User: Which surface of the target does this nanobody cover? The target is a right-handed beta helix domain-containing protein from Bacillota, possibly just one domain of it.

Target: MAVINVTPQMDITALIASNNVNEGDILLLEEGIYFQAVNVSKNYIRIIAKGPGVILYGKGTLSAAFTLSDVTGVAIEGIKIRHYSNNGILIESGSGNRIIDNKINNMISDGIAVVSSSGNLVWKK

Starting binder: QVQLQESGGGLVQAGGSLRLSCKASGISSRINLWTWYRQAPGKERELVALIDDEGDTTTVDSVKGRFTISRDNVQNTVYLEMNNLKPEDTAVYYCNAFTIRTGAEYWGQGTQVTVSS

Here is the predicted structure of the unmutated complex.
Amino acid sequence: MAVINVTPQMDITALIASNNVNEGDILLLEEGIYFQAVNVSKNYIRIIAKGPGVILYGKGTLSAAFTLSDVTGVAIEGIKIRHYSNNGILIESGSGNRIIDNKINNMISDGIAVVSSSGNLVWKK
Amino acid sequence: QVQLQESGGGLVQAGGSLRLSCKASGISSRINLWTWYRQAPGKERELVALIDDEGDTTTVDSVKGRFTISRDNVQNTVYLEMNNLKPEDTAVYYCNAFTIRTGAEYWGQGTQVTVSS
């Protein structure tokens, strides 16, 4: 398990997919605004806000802040998510993911959408 | 026509304070995101602070604890309160407003802040 510090300038989707991130690692997001739609492609990744100033911002055009497709044991914690055109967080397939203590507002569709998936925990959003 | 006008810049001694304002005129849409940027001579423009329409803010580490961003939605104005100013804060400061309804981004002309030692 490694703790990887993430800045707004880093492409989180690409980082997760890279050889620098292994299952069980923690991505600790530094405060800042992230204009990104993040696809989580590995199991057991924890994505955690370092402080209250971590904002993912879709500008009304990006589809979802986080898409968890066919992954297990992923955690999304303590993040503010605003203005995505579909969902804040989309879970498609997979299982056992945790969505904890997020503030998800100003989505066109559901803040959190779960499709063909079970065993997920949503607590304090 | 939408215009952003910065004010409050100037020359100040190190350790001093300034309050920048940026007022939007000619706007009919809600401003969803206000951002302050700065550009020092010979450097790239960098983000300083932002505030969204939920009132959530972010400030860069180099000014955290010294600069505070706030907004007045009635006046369509964003503020940057700058305390304990240092010579490295010397730059032209720009405000930026973003509206989701139109996808439009607006920039001010900039205001000079000069911090002398």

Expert: It covers a patch of strands and adjoining loops. The target's Ile33, Phe35 and Tyr57 offer hydrophobic surface, with Glu31, Lys59, Lys80, Arg82, His83 and Asn106 as polar neighbours. Numbering runs sequentially along each chain, not by an antibody scheme. All structures and outcomes here are computed rather than measured, so real binding may differ.

User: What would you expect from changing the binder's threonine 58 to arginine?

Expert: Much weaker predicted binding. Thr58, in CDR2, rests against the target's Gly32 and hydrogen bonds to the backbone of Gly53. With arginine, no reliable pose emerges. A long, charged side chain probably cannot fit so close to the target's backbone.

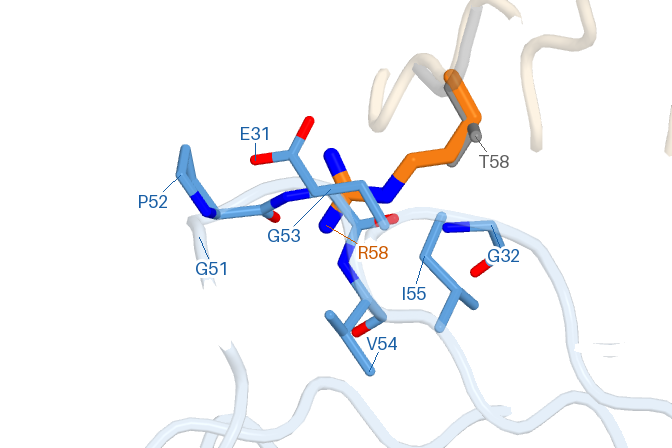
Threonine 58 to arginine, laid onto the earlier pose near Gly32 and Gly53, with the old side chain gray, the new one orange and target residues blue. The close-ups each come from a single predicted structure, whose polar contacts are dashed; the text follows the consensus of the predictions, so the two can differ.

User: Would aspartate 56 to tyrosine compromise the binder's hold?

Expert: Yes, severely, in the prediction. This CDR2 aspartate forms salt bridges with the target's Lys80 and Arg82. Tyrosine replaces its negative charge with a bulky ring, which likely explains why the variant finds no convincing placement.

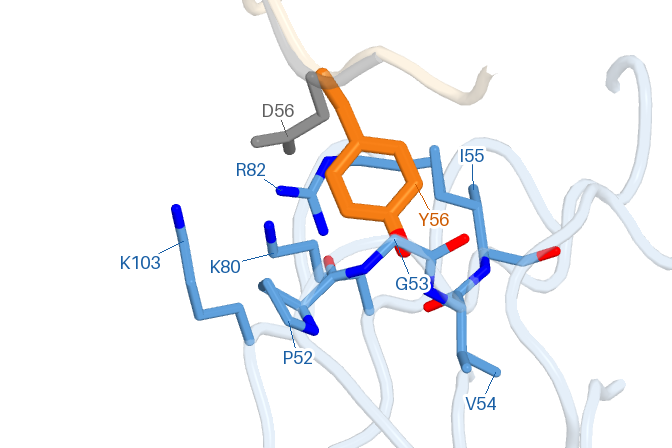
Aspartate 56 to tyrosine, overlaid on the earlier pose beside the target's Lys80 and Arg82.

User: How does asparagine 32 to valine change affinity?

Expert: It probably lowers it. Asn32, in CDR1, makes a backbone hydrogen bond to the target's Tyr57, whereas valine only grazes Tyr57 and His83. The binder shifts, gaining some packing but losing Asp53's hydrogen bond to the target's His83. Valine's branching may disfavor the loop shape that positions the backbone.

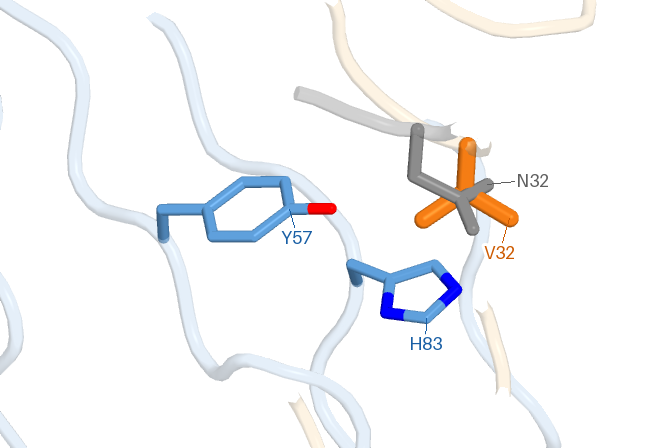
Asparagine 32 to valine, with the target's Tyr57 and His83.

User: Aspartate 53 to proline: keep or toss?

Expert: Toss; predicted binding is far worse. Asp53, in CDR2, lies against the target's His83 and hydrogen bonds to it. The proline variant has no dependable pose. Proline removes the polar side chain and constrains the backbone, and either could be responsible.

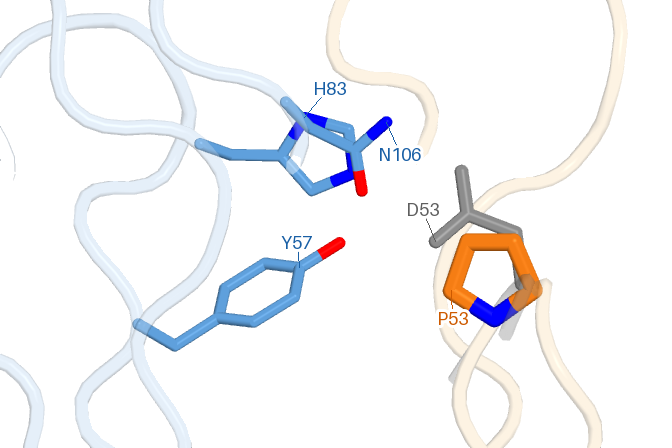
Aspartate 53 to proline, placed on the earlier pose near the target's Tyr57, His83 and Asn106.

User: Would leucine 33 to phenylalanine improve on the best design so far?

Expert: No, it is a large predicted setback. The binder's Leu33, in CDR1, nestles against the target's Ile33 and Phe35. Phenylalanine is also hydrophobic, yet the complex becomes uncertain, perhaps because the rigid ring does not fit.

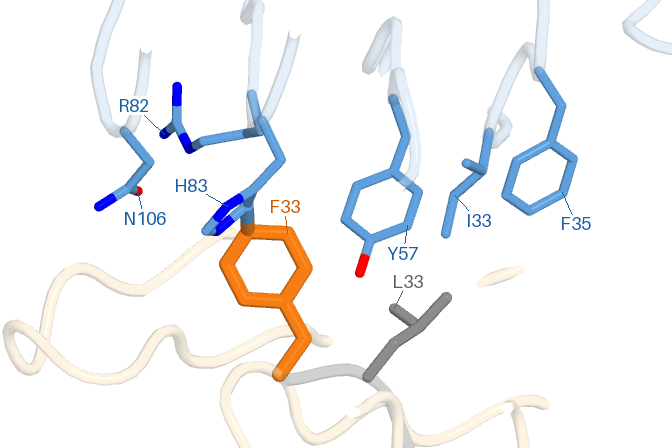
Leucine 33 to phenylalanine, with the target's Ile33, Phe35 and Tyr57.

User: What would you expect from leucine 33 to valine?

Expert: Expect much weaker binding, again without a trustworthy pose. Valine may be too short to reach the target's Ile33 and Phe35. With both a larger and a smaller hydrophobic residue faring badly, leucine's particular shape seems to matter.

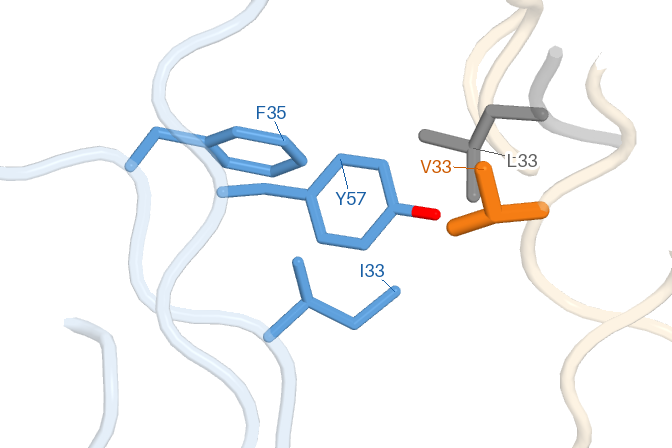
Leucine 33 to valine, beside the target's Ile33, Phe35 and Tyr57.

User: Would isoleucine 100 to lysine loosen the hold?

Expert: Yes, it is predicted to loosen greatly. Ile100, in CDR3, fits against the target's Tyr57, Lys59 and His83. The lysine variant cannot be placed with confidence. It plausibly gives up compact packing while bringing a positive charge near Lys59.

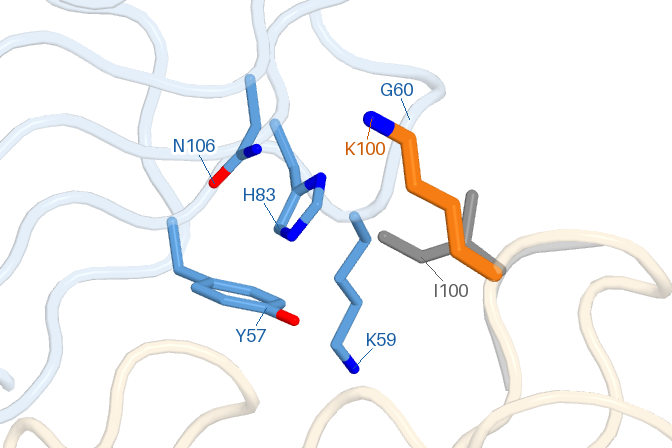
Isoleucine 100 to lysine, superimposed on the earlier pose near the target's Tyr57, Lys59 and His83.

User: What does glycine 103 to glutamine do to affinity?

Expert: It raises predicted affinity. Gly103, in CDR3, makes no lasting contact, while glutamine reaches the backbone of the target's Lys59 and hydrogen bonds to it. The binder's Thr58 also gains a hydrogen bond to the target's Gly32 backbone and packing against Gly53. The new CDR3 anchor is the likely benefit, and Gln103 is carried forward in the best design so far.

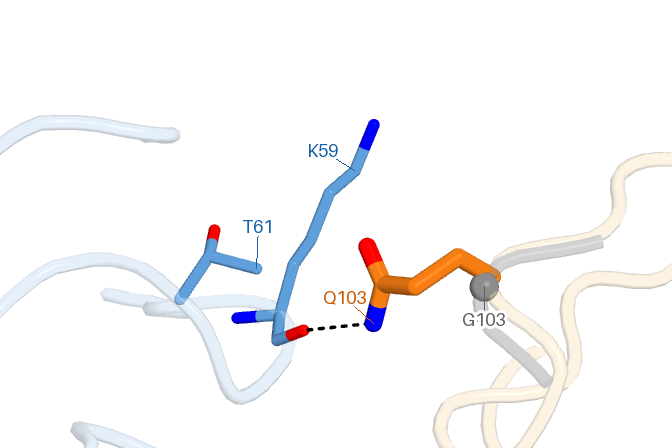
Glycine 103 to glutamine, with the target's Lys59 and Thr61.

User: Keep or toss isoleucine 31 to valine?

Expert: Either; predicted binding is about the same, so Ile31 stays. Neither residue at this CDR1 position touches the target consistently. The binder's Thr58 loses the two contacts it has just gained, which suggests they contribute little.

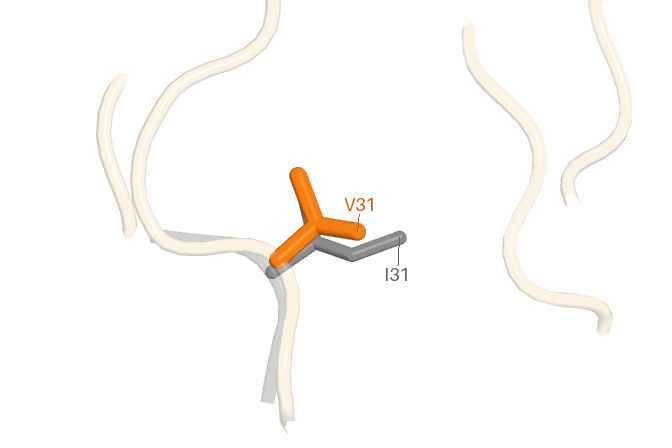
Isoleucine 31 to valine, with no target residue close enough to draw.

User: Would swapping in phenylalanine 98 to glutamine be an improvement?

Expert: No, the predicted setback is large. Phe98, in CDR3, leans on the target's Lys59, whose long hydrocarbon stem can support nonpolar packing. Glutamine merely brushes Lys59 and Phe35, so the position appears to need a hydrophobic side chain.

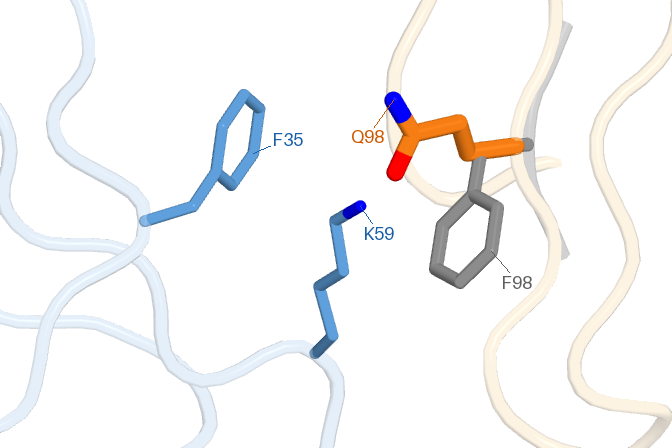
Phenylalanine 98 to glutamine, near the target's Phe35 and Lys59.

User: What should I expect from isoleucine 100 to tryptophan?

Expert: Expect far weaker binding. Of isoleucine's three target partners, tryptophan keeps only Lys59. The pose moves, breaking the hydrogen bonds from the binder's Asn32 and Asp53 to the target's Tyr57 and His83. The double ring is probably too bulky for this spot.

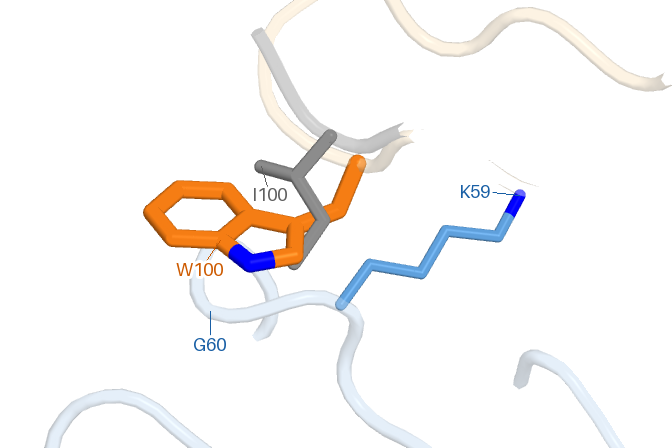
Isoleucine 100 to tryptophan, with the old binder laid onto the new pose near the target's Lys59 and Gly60.

User: Would isoleucine 100 to proline compromise the hold?

Expert: Yes, badly, according to the prediction. Proline keeps no stable contact with the target's Tyr57, Lys59 or His83. The binder repositions, and its Leu33 leaves the target's Ile33 and Phe35. Proline likely lacks the reach and may also distort CDR3.

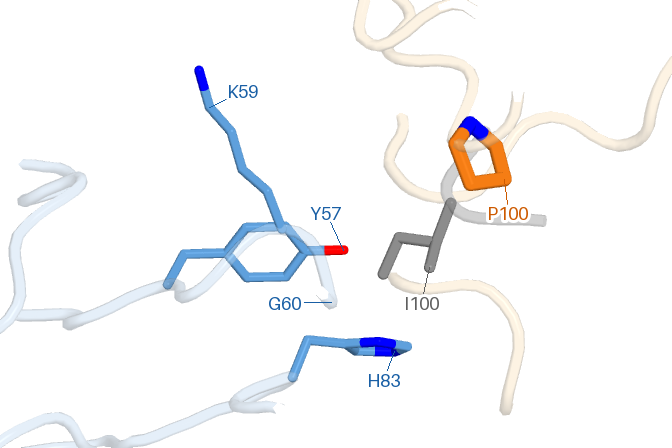
Isoleucine 100 to proline, with the target's Tyr57, Lys59 and His83.

User: How does phenylalanine 98 to tyrosine affect affinity?

Expert: It probably lowers it. Tyrosine still lies against the target's Lys59 and adds a hydrogen bond to its backbone, but the binder's Gln103 loses its own bond to that backbone. The two may compete, so the added hydroxyl trades one bond for another while bringing polarity to a position that seems to prefer none.

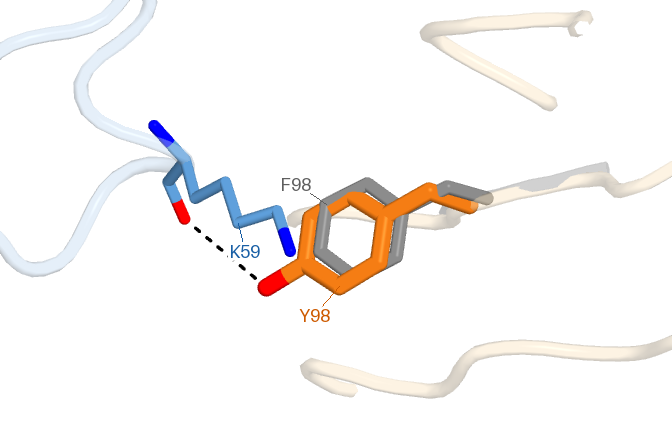
Phenylalanine 98 to tyrosine, beside the target's Lys59.

User: Isoleucine 100 to leucine: keep or toss?

Expert: Toss; predicted binding worsens, though less than with the other replacements here. Leucine retains the target's Lys59 and His83 but misses Tyr57. The binder's Phe98 picks up Tyr57, while Asn32 loses its backbone bond to it. As the two side chains are the same size, isoleucine's branching pattern seems the better fit.

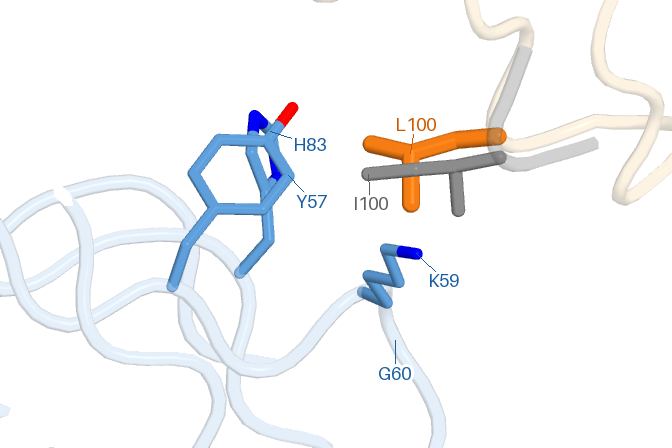
Isoleucine 100 to leucine, among the target's Tyr57, Lys59 and His83.

User: Would phenylalanine 98 to leucine beat the best design so far?

Expert: Yes, it is a predicted improvement, and Leu98 is carried forward. Where phenylalanine contacts only the target's Lys59, leucine reaches Phe35 and Tyr57 too, perhaps because it is smaller and more flexible yet still nonpolar.

The pose shifts. The binder's Leu47 settles onto the target's Gly32 and Ile33, and its Leu50 onto Ile55. Meanwhile, the binder's Leu33 leaves the target's Ile33 and Phe35, and Asn32 loses its backbone bond to Tyr57. Similar shifts accompany some unfavorable steps, so Leu98's own packing is the likelier source of the gain.

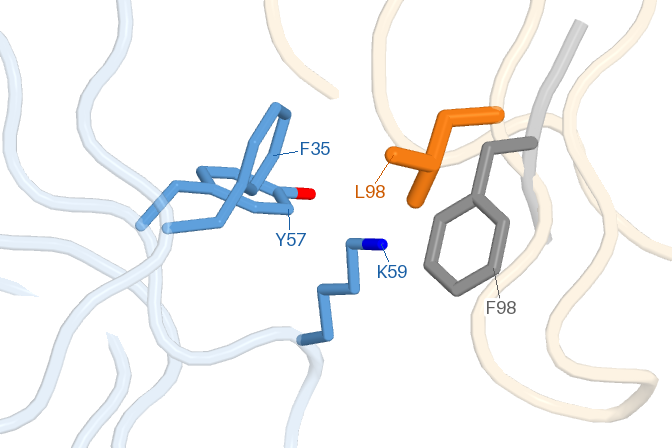
Phenylalanine 98 to leucine, with the target's Phe35, Tyr57 and Lys59.

User: What would you expect from glutamine 103 to tryptophan?

Expert: Much weaker predicted binding. Tryptophan lies against the target's Lys59 and Thr61 but gives up the hydrogen bond to Lys59's backbone. Farther away, the binder's Asp56 loses its salt bridge with the target's Arg82. The new packing apparently cannot repay those losses.

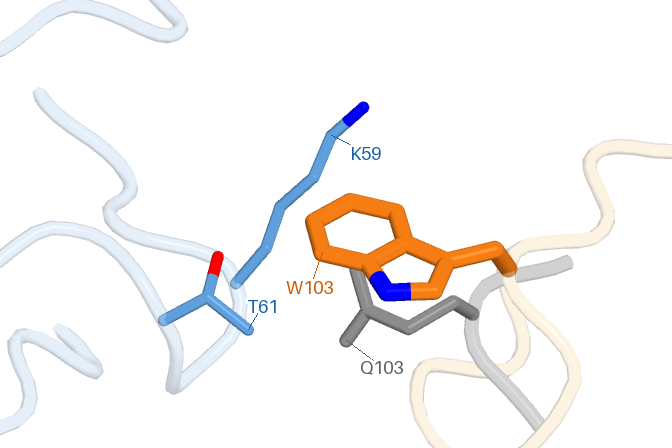
Glutamine 103 to tryptophan, next to the target's Lys59 and Thr61.

User: Which design comes out best overall?

Expert: The one combining glycine 103 to glutamine with phenylalanine 98 to leucine. It is predicted to bind far better than the starting nanobody, and its interface is modelled with confidence.

Final binder: QVQLQESGGGLVQAGGSLRLSCKASGISSRINLWTWYRQAPGKERELVALIDDEGDTTTVDSVKGRFTISRDNVQNTVYLEMNNLKPEDTAVYYCNALTIRTQAEYWGQGTQVTVSS

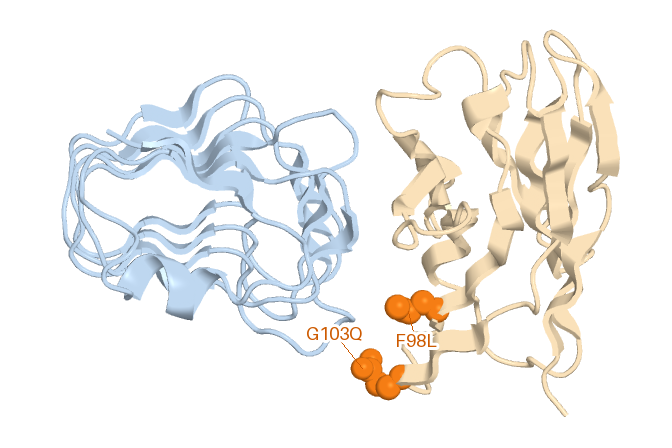
The whole final complex, with the target pale blue, the binder pale orange and the side chains that differ from the start as orange spheres.

User: What does this target want from a binder?

Expert: The predictions favor closely fitting aliphatic side chains over the target's Phe35, Tyr57 and Lys59. That means leucine at binder position 98, isoleucine at 100, and leucine at 33, which ends up against Tyr57. The binder's Leu47 and Leu50 cover the target's Ile33, though no step tests them.

Around this core, they favor acidic and polar partners. The binder's Asp52 and Asp56 pair with the target's Arg82, while Asp53 hydrogen bonds to His83, Glu54 to Asn106 and Thr58 to Lys80. Of these, only positions 53, 56 and 58 are tested, each with one drastic change. Glutamine at binder position 103 supplies a hydrogen bond to the target's Lys59 backbone.

The predictions disfavor large rings at binder positions 33, 56, 100 and 103, positive charge at 58 and 100, proline at 53 and 100, valine at 32 and 33, and polar groups at 98. Even among hydrophobic residues, shape appears to count for more than bulk.